The target was a DUF2185 domain-containing protein from Myroides, or possibly one domain of it: MKIENEQENKAVITSRDIINGKSFISYVYYDEDGDWQFFDGETIKEQDAAVISIQQILTLDTSLRNLPEMEIDTCVTRNSVGDTWQIG

The starting design was a 93-residue minibinder: KMYKPKFEPPYLTVYDDKSIRLKGSFVDKNGNPLVALIIDVDENGNVEVIFEKDGKELSKEEGEKFWRENRELVEALVRIARKLLKMVYRLSQ

In silico complex, binder last:
Amino acid sequence: MKIENEQENKAVITSRDIINGKSFISYVYYDEDGDWQFFDGETIKEQDAAVISIQQILTLDTSLRNLPEMEIDTCVTRNSVGDTWQIG
Amino acid sequence: KMYKPKFEPPYLTVYDDKSIRLKGSFVDKNGNPLVALIIDVDENGNVEVIFEKDGKELSKEEGEKFWRENRELVEALVRIARKLLKMVYRLSQ
Repeated sequence: MKIENEQENKAVITSRDIINGKSFISYVYYDEDGDWQFFDGETIKEQDAAVISIQQILTLDTSLRNLPEMEIDTCVTRNSVGDTWQIG
Repeated sequence: KMYKPKFEPPYLTVYDDKSIRLKGSFVDKNGNPLVALIIDVDENGNVEVIFEKDGKELSKEEGEKFWRENRELVEALVRIARKLLKMVYRLSQ
């Protein structure tokens, strides 16, 4: 699945730090159910989890359009916003 | 096909007993809230789906209509809510 082919209102999982711009997305998981998870790779506190739409996460980080086509239950990582995604 | 209200992204609340609530709203074309969709998941993973208007739960008939008309969205949010419960439980261990 390429993220730009997802429905704009599809719910995705992320963190408050990412929403608030305190960190950047360095870990993307396209999980067993075909749900997207976007994290900064740090340990997430229980109240930091957040749900937003595909449209909202793409607005927060337009570089997500450079994600590879994702297979179910796979993740990709990067070291900085400008880096190429590495399949994990 | 009838006009369907837009659904705005839900807000997550985590309670001290490790239960969670996802609450989002169906809005009209101007962004005014029409119906709230609430998904409560208790610490054991039991799910309750609630539709409210003006702070009152819709009738059973009206709630079932909203569920049927928005089945894919509701099922996706229930799946996500259960997933978030597992994440919250894991982080608090």

The site combined a hydrophobic patch, formed by target strand residues Ala11, Ile13 and Val51, with an acidic cluster of Asp31, Asp33 and Asp35. The binder's helix set Ile80 on the patch, directed Arg79 and Lys83 at the cluster, and ended against target residues Ile44 to Glu46. All structures described here, and all gains and losses in binding, were computed rather than measured.

## Mutant 1: positions 80 and 83

Ile80Ala + Lys83Val sharply reduced predicted binding, and the starting design remained the parent sequence. The mutant could not be placed reliably on the target. Binder Ile80 had covered the hydrophobic patch, while Lys83 had formed salt bridges with all three aspartates of the target's cluster. Alanine probably left the patch poorly filled, although either substitution could have contributed.

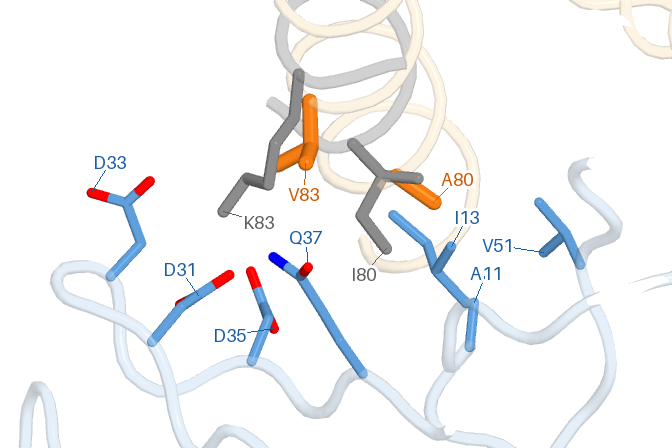
Ile80Ala + Lys83Val, with old side chains in gray, new ones in orange, and target residues including Ile13, Asp35 and Val51 in blue. Here and below, any dashes link polar atoms that lie close in one sampled model; some don't hold up in repeat predictions, and the text doesn't count them.

## Mutant 2: positions 4 and 92

Lys4Phe + Ser92Thr far outperformed the starting design in silico and became the parent sequence. Binder Lys4 had made no lasting contact, whereas Phe4 lay against target Glu8, Asn9 and Gln55. Binder Phe7 also gained target Val51 as binder Pro10 lost it. Position 92 only grazed target Glu46 in either form, so the new ring was the likelier contributor.

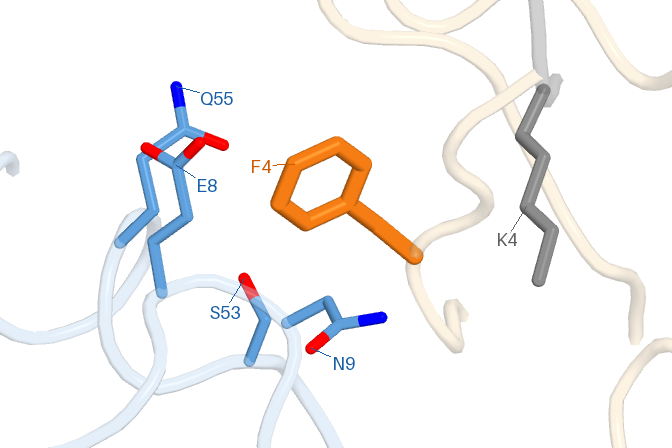
Lys4Phe beside target Glu8, Asn9, Ser53 and Gln55, with the old binder laid onto the new pose.

## Mutant 3: positions 6 and 87

Predicted affinity fell steeply with Lys6Asp + Met87Arg, and both were dropped. Binder Asp6 lost lysine's faint contacts with target Val51 and Gln56. Arg87 rested on target Phe39 and Ile44, but the binder shifted, separating its Phe4 from target Glu8 and its Phe7 from target Val51. Those losses may have outweighed the local gain.

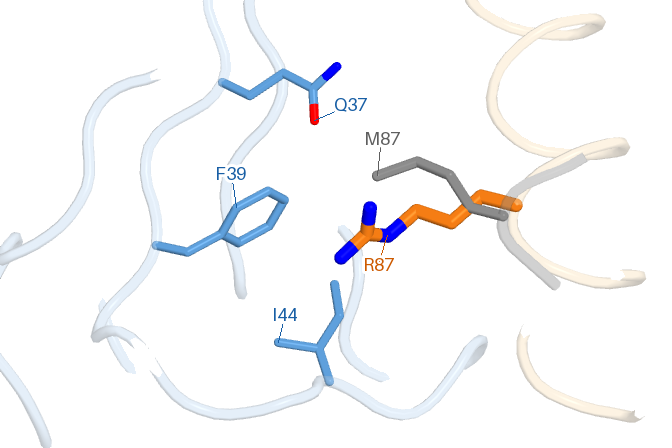
Met87Arg with target Gln37, Phe39 and Ile44.

## Mutant 4: positions 4 and 7

Phe4Lys + Phe7Ile ranked lower than the parent sequence and was set aside. The binder moved, its Lys4 gave up target Glu8, Asn9 and Gln55, and its Ile7 only brushed target Val51. This suggested that broad aromatic side chains helped seat the binder's first strand.

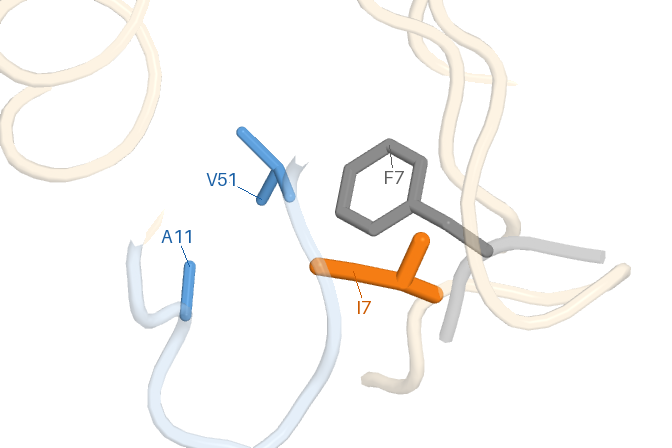
Phe7Ile near target Ala11 and Val51, with the old binder superimposed on the new pose.

## Mutant 5: positions 73 and 88

Leu73Asn + Val88Thr was predicted to diminish binding and was not kept. Binder position 73 still skimmed target Asn9, and position 88 still leaned on target Glu46. Both side chains became more polar, but the contacts did not explain the decline.

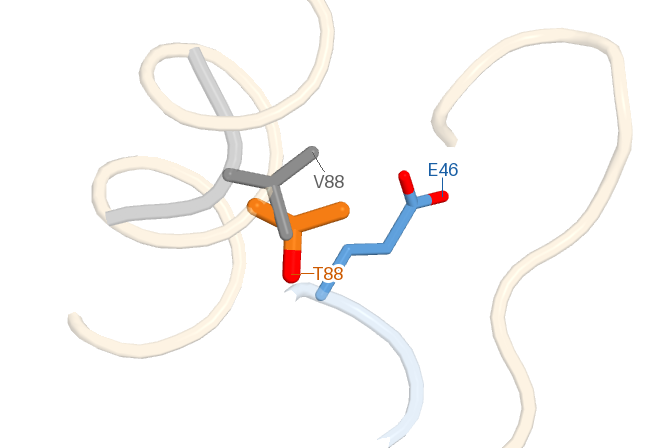
Val88Thr next to target Glu46.

## Mutant 6: positions 3, 29 and 83

Tyr3Leu + Lys29Arg + Lys83Ile improved predicted binding, and all three entered the parent sequence. Binder Arg29 made a new salt bridge with target Glu8, while Leu3 preserved the backbone hydrogen bond to target Asn9. Ile83 stayed on target Ile13 but gave up lysine's three salt bridges. These may have been worth less than they appeared, since pairing charges carries the cost of stripping away their water.

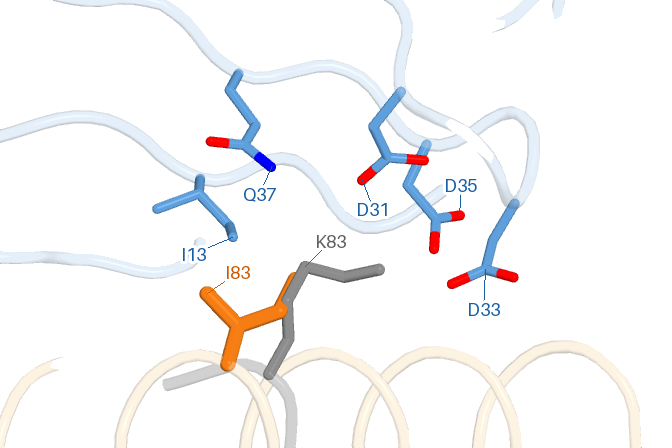
Lys83Ile among target Ile13, Asp31, Asp33, Asp35 and Gln37.

## Mutant 7: positions 73 and 91

With Leu73Ser + Leu91Phe, predicted affinity rose, and the mutant became the parent sequence. Binder Ser73 hydrogen-bonded to the backbone of target Asn9, a residue leucine had scarcely reached. Phe91 spread across target Thr43, Ile44 and Lys45, where leucine had met only Lys45. Binder Phe4 and Pro5 also gained contacts, though Ile83 loosened from target Ile13. Either end of the interface could have supplied the benefit.

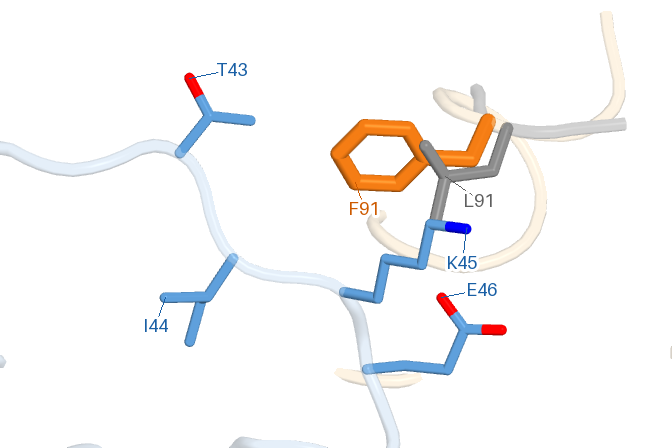
Leu91Phe alongside target Thr43, Ile44, Lys45 and Glu46.

## Mutant 8: positions 3 and 87

Leu3Tyr + Met87Arg underperformed badly in silico and was discarded. Binder position 3 kept its backbone hydrogen bond to target Asn9. Arg87 traded methionine's packing against target Ile44 and Glu46 for a hydrogen bond to the Ile44 backbone, and binder Phe91 lost its hold on that residue. Nonpolar coverage seemed more useful here than the added bond.

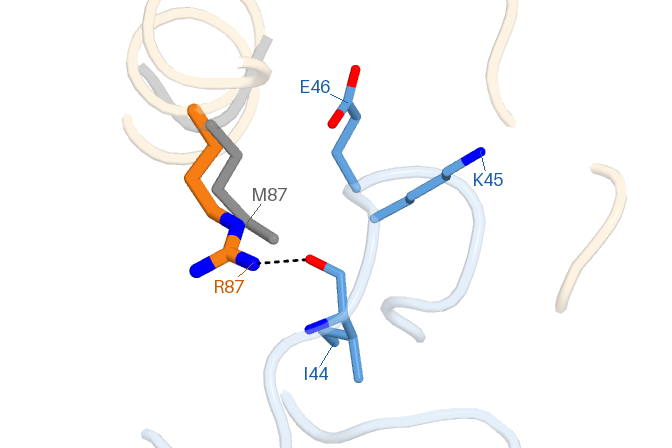
Met87Arg beside target Ile44, Lys45 and Glu46.

## Mutant 9: positions 6 and 83

Lys6Asp + Ile83Lys ranked far lower, leaving the parent sequence in place. Binder Lys83 recovered its salt bridges to the target's acidic cluster, while Asp6 lost a marginal contact with target Val51. The binder shifted, and its Met2, Leu3 and Phe4 lost interactions with target Glu8 or Asn9. The salt bridges apparently did not compensate.

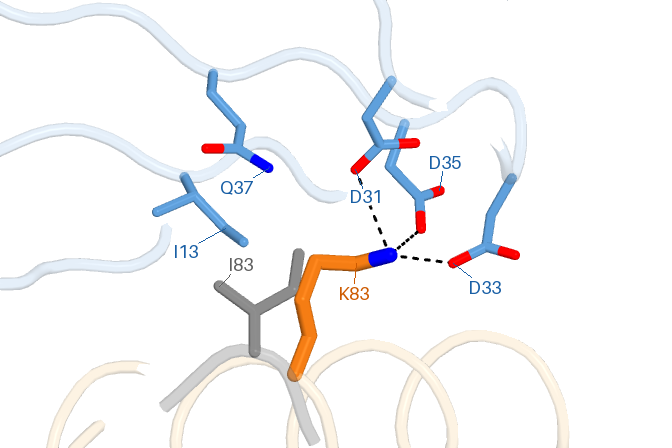
Ile83Lys with target Ile13, Asp31, Asp33 and Asp35.

## Mutant 10: positions 58 and 87

Predicted binding was reduced by Leu58Ile + Met87Arg, and neither was retained. Binder position 58 had no stable target contact in either form, making Arg87 the more probable cause. It hydrogen-bonded to target Gln37 in place of packing against Ile44 and Glu46, and binder Phe91 again parted from target Ile44.

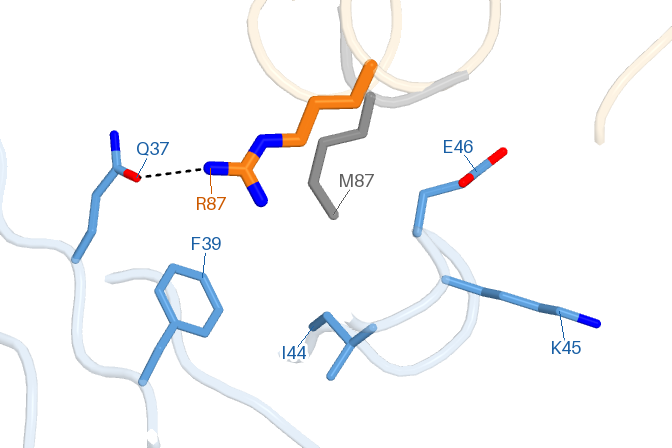
Met87Arg amid target Gln37, Phe39, Ile44 and Glu46.

## Mutant 11: positions 3, 5 and 83

Leu3Tyr + Pro5Ser + Ile83Lys caused a large fall in predicted affinity and was rejected. Binder Tyr3 touched target Asn9 without the former backbone hydrogen bond, and Ser5 lost proline's contacts with target Asn9, Ala11 and Ser53. Lys83 again formed its salt bridges in a shifted pose, with binder Phe4 detached from target Glu8 and Asn9. Loosening the binder's N-terminal segment was a plausible cause.

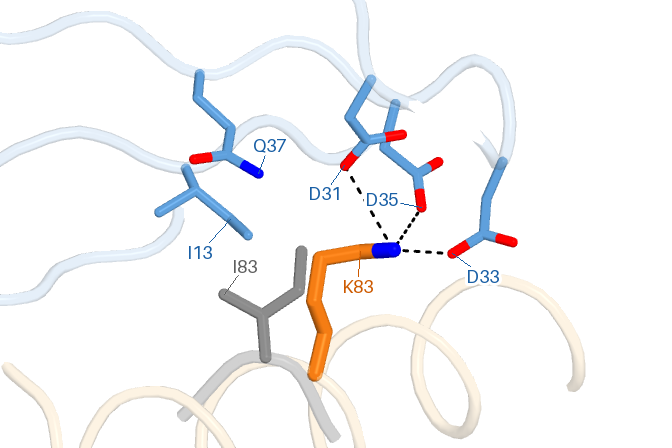
Ile83Lys near target Ile13 and the aspartates at 31, 33 and 35.

## Mutant 12: positions 72 and 83

Glu72Arg + Ile83Glu underperformed the parent sequence in silico and went no further. Binder Arg72 removed a negative charge near target Glu6 and kept contact with target Gln7, but lost target Lys10. Glu83 found no steady partner, and repulsion from the target's acidic cluster may have outweighed any relief at position 72.

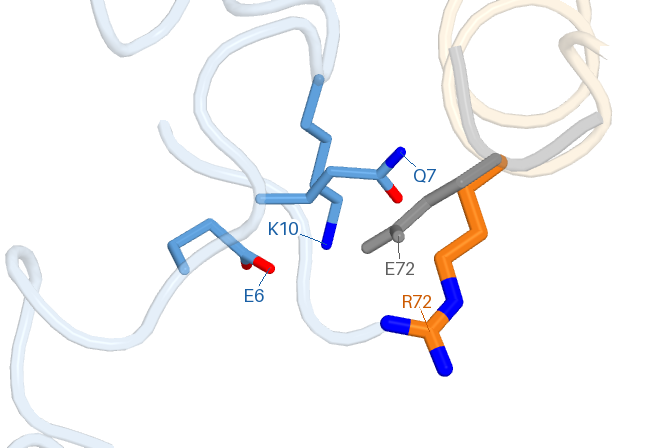
Glu72Arg with target Glu6, Gln7 and Lys10.

## Mutant 13: positions 2 and 77

Met2Gln + Leu77Trp was predicted to diminish binding greatly and was dropped. No dependable bound arrangement emerged. Binder Met2 had rested on target Glu8 and Asn9, and Leu77 on target Ala11 and Val51. Tryptophan may have been too bulky for the patch, although the loss of methionine could also have mattered.

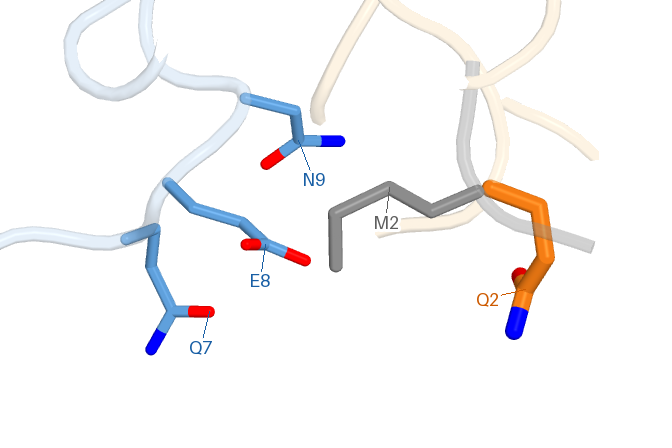
Met2Gln near target Gln7, Glu8 and Asn9.

## Mutant 14: positions 4 and 71

Phe4Lys + Arg71Pro ranked far below the parent sequence, which was kept. The mutant's position on the target was uncertain. It lacked the ring that had covered target Glu8, Asn9, Ser53 and Gln55. Binder Arg71 had made no consistent contact, but proline cannot donate a backbone hydrogen bond and may have disrupted the helix.

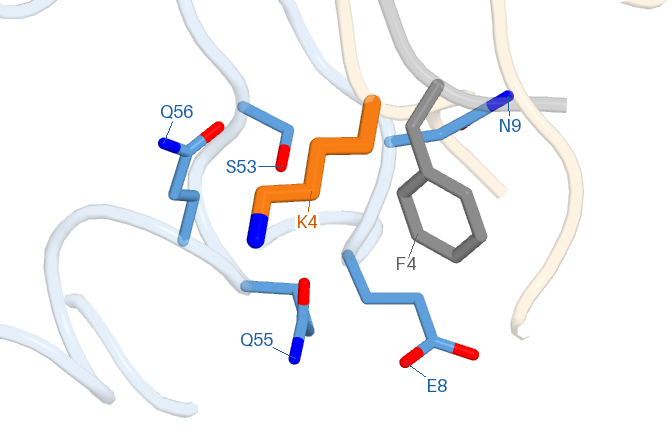
Phe4Lys beside target Glu8, Asn9, Ser53 and Gln55, with the mutant laid onto the earlier design's pose.

## Mutant 15: positions 4 and 77

Predicted affinity fell with Phe4Tyr + Leu77Met, so neither was adopted. Binder Tyr4 added a hydrogen bond to target Glu8 but lost target Gln55, and binder Pro5 came off target Asn9. Met77 met the same target residues as leucine, Ala11 and Val51. The hydroxyl may have disturbed the strand's fit, or the more flexible methionine may have packed less well.

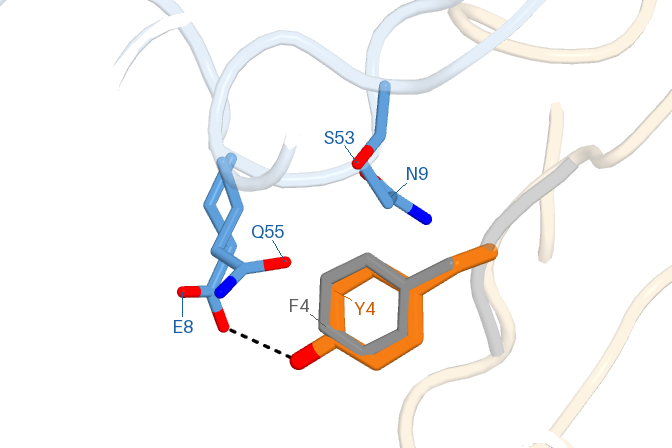
Phe4Tyr among target Glu8, Asn9, Ser53 and Gln55.

## Mutant 16: positions 5 and 73

Pro5Leu + Ser73Leu strongly reduced predicted binding and was not carried forward. The complex could not be modelled with confidence. Binder Pro5 had fitted against target Asn9, Ala11 and Ser53, and Ser73 had bonded to the backbone of that same asparagine. The leucines offered no hydroxyl and may have crowded this region.

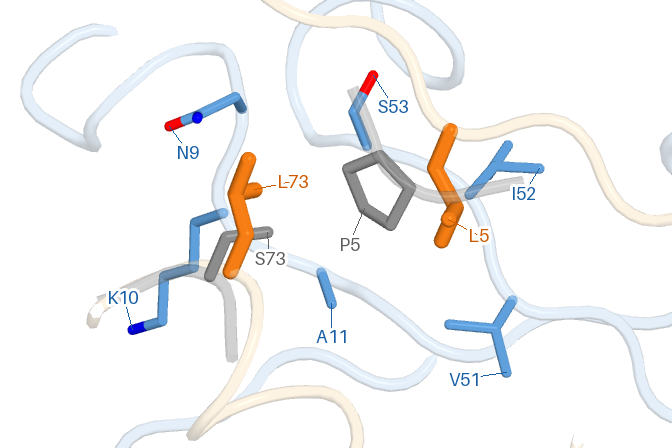
Pro5Leu + Ser73Leu near target Asn9, Ala11 and Ser53, with the mutant superimposed on the earlier design's pose.

## Mutant 17: positions 76 and 80

Ala76Met + Ile80Lys underperformed by a wide margin in silico, and the parent sequence stood. Binder Met76 kept alanine's contacts with target Lys10 and Ala11. Lys80 gained a salt bridge to target Asp35 but lost target Val12, and binder Ser73 lost its hydrogen bond to target Asn9. A charge over the hydrophobic patch, extra bulk under the helix, or both may have been responsible.

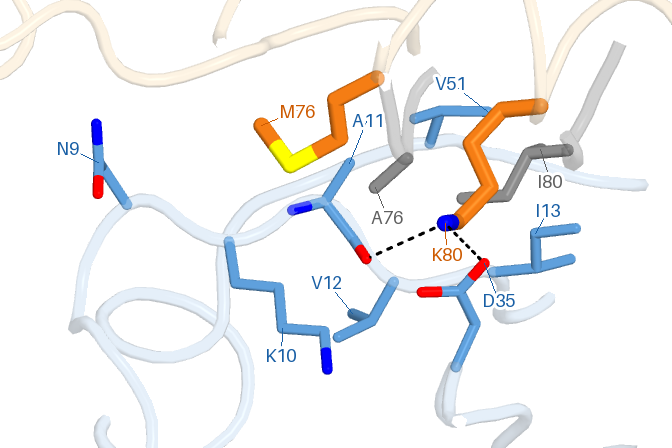
Ala76Met + Ile80Lys with target residues Asn9 to Ile13, Asp35 and Val51.

## The final design and the target's preferences

The best design was mutant 7, which ranked far higher than the start and had a confidently predicted interface. It carried Tyr3Leu + Lys4Phe + Lys29Arg + Leu73Ser + Lys83Ile + Leu91Phe + Ser92Thr.

Its sequence was: KMLFPKFEPPYLTVYDDKSIRLKGSFVDRNGNPLVALIIDVDENGNVEVIFEKDGKELSKEEGEKFWRENRESVEALVRIARILLKMVYRFTQ

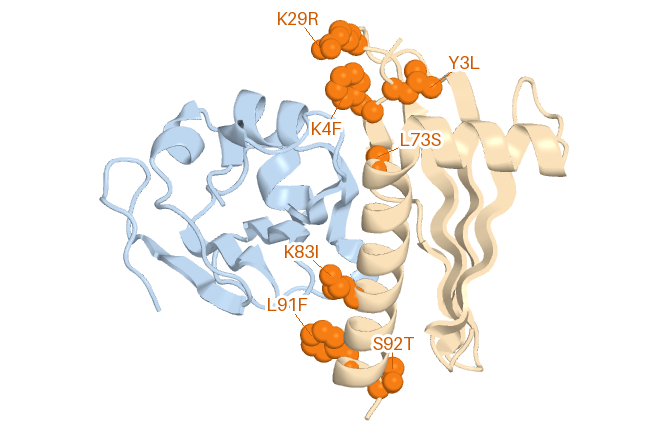
The final complex, with the target in pale blue, the binder in pale orange, and side chains that differ from the start as orange spheres.

No substitution was tested alone, so the preferences at single positions were inferences. The predictions favored aliphatic binder residues, Leu77 and Ile80, over the target's hydrophobic patch, with a small Ala76 alongside. On the binder's first strand they favored aromatic Phe4 and compact Pro5 against target Asn9 and Ser53, and Phe7 on target Val51, with which it also shared a backbone hydrogen bond. At the helix's far end, nonpolar Met87 and Phe91 suited the target stretch from Thr43 to Glu46. Polar support came from binder Ser73, Arg29 and Arg79, paired respectively with the target's Asn9 backbone, Glu8 and Asp35.

The predictions disfavored mutants with arginine at binder position 87, aspartate at 6, alanine or lysine at 80, tryptophan at 77, proline at 71, or replacements for Phe4 and Pro5. At position 83 they leaned toward isoleucine over either charge, despite the nearby target aspartates. Overall, they favored keeping the binder's nonpolar packing and N-terminal contacts intact over adding salt bridges or hydrogen bonds at their expense.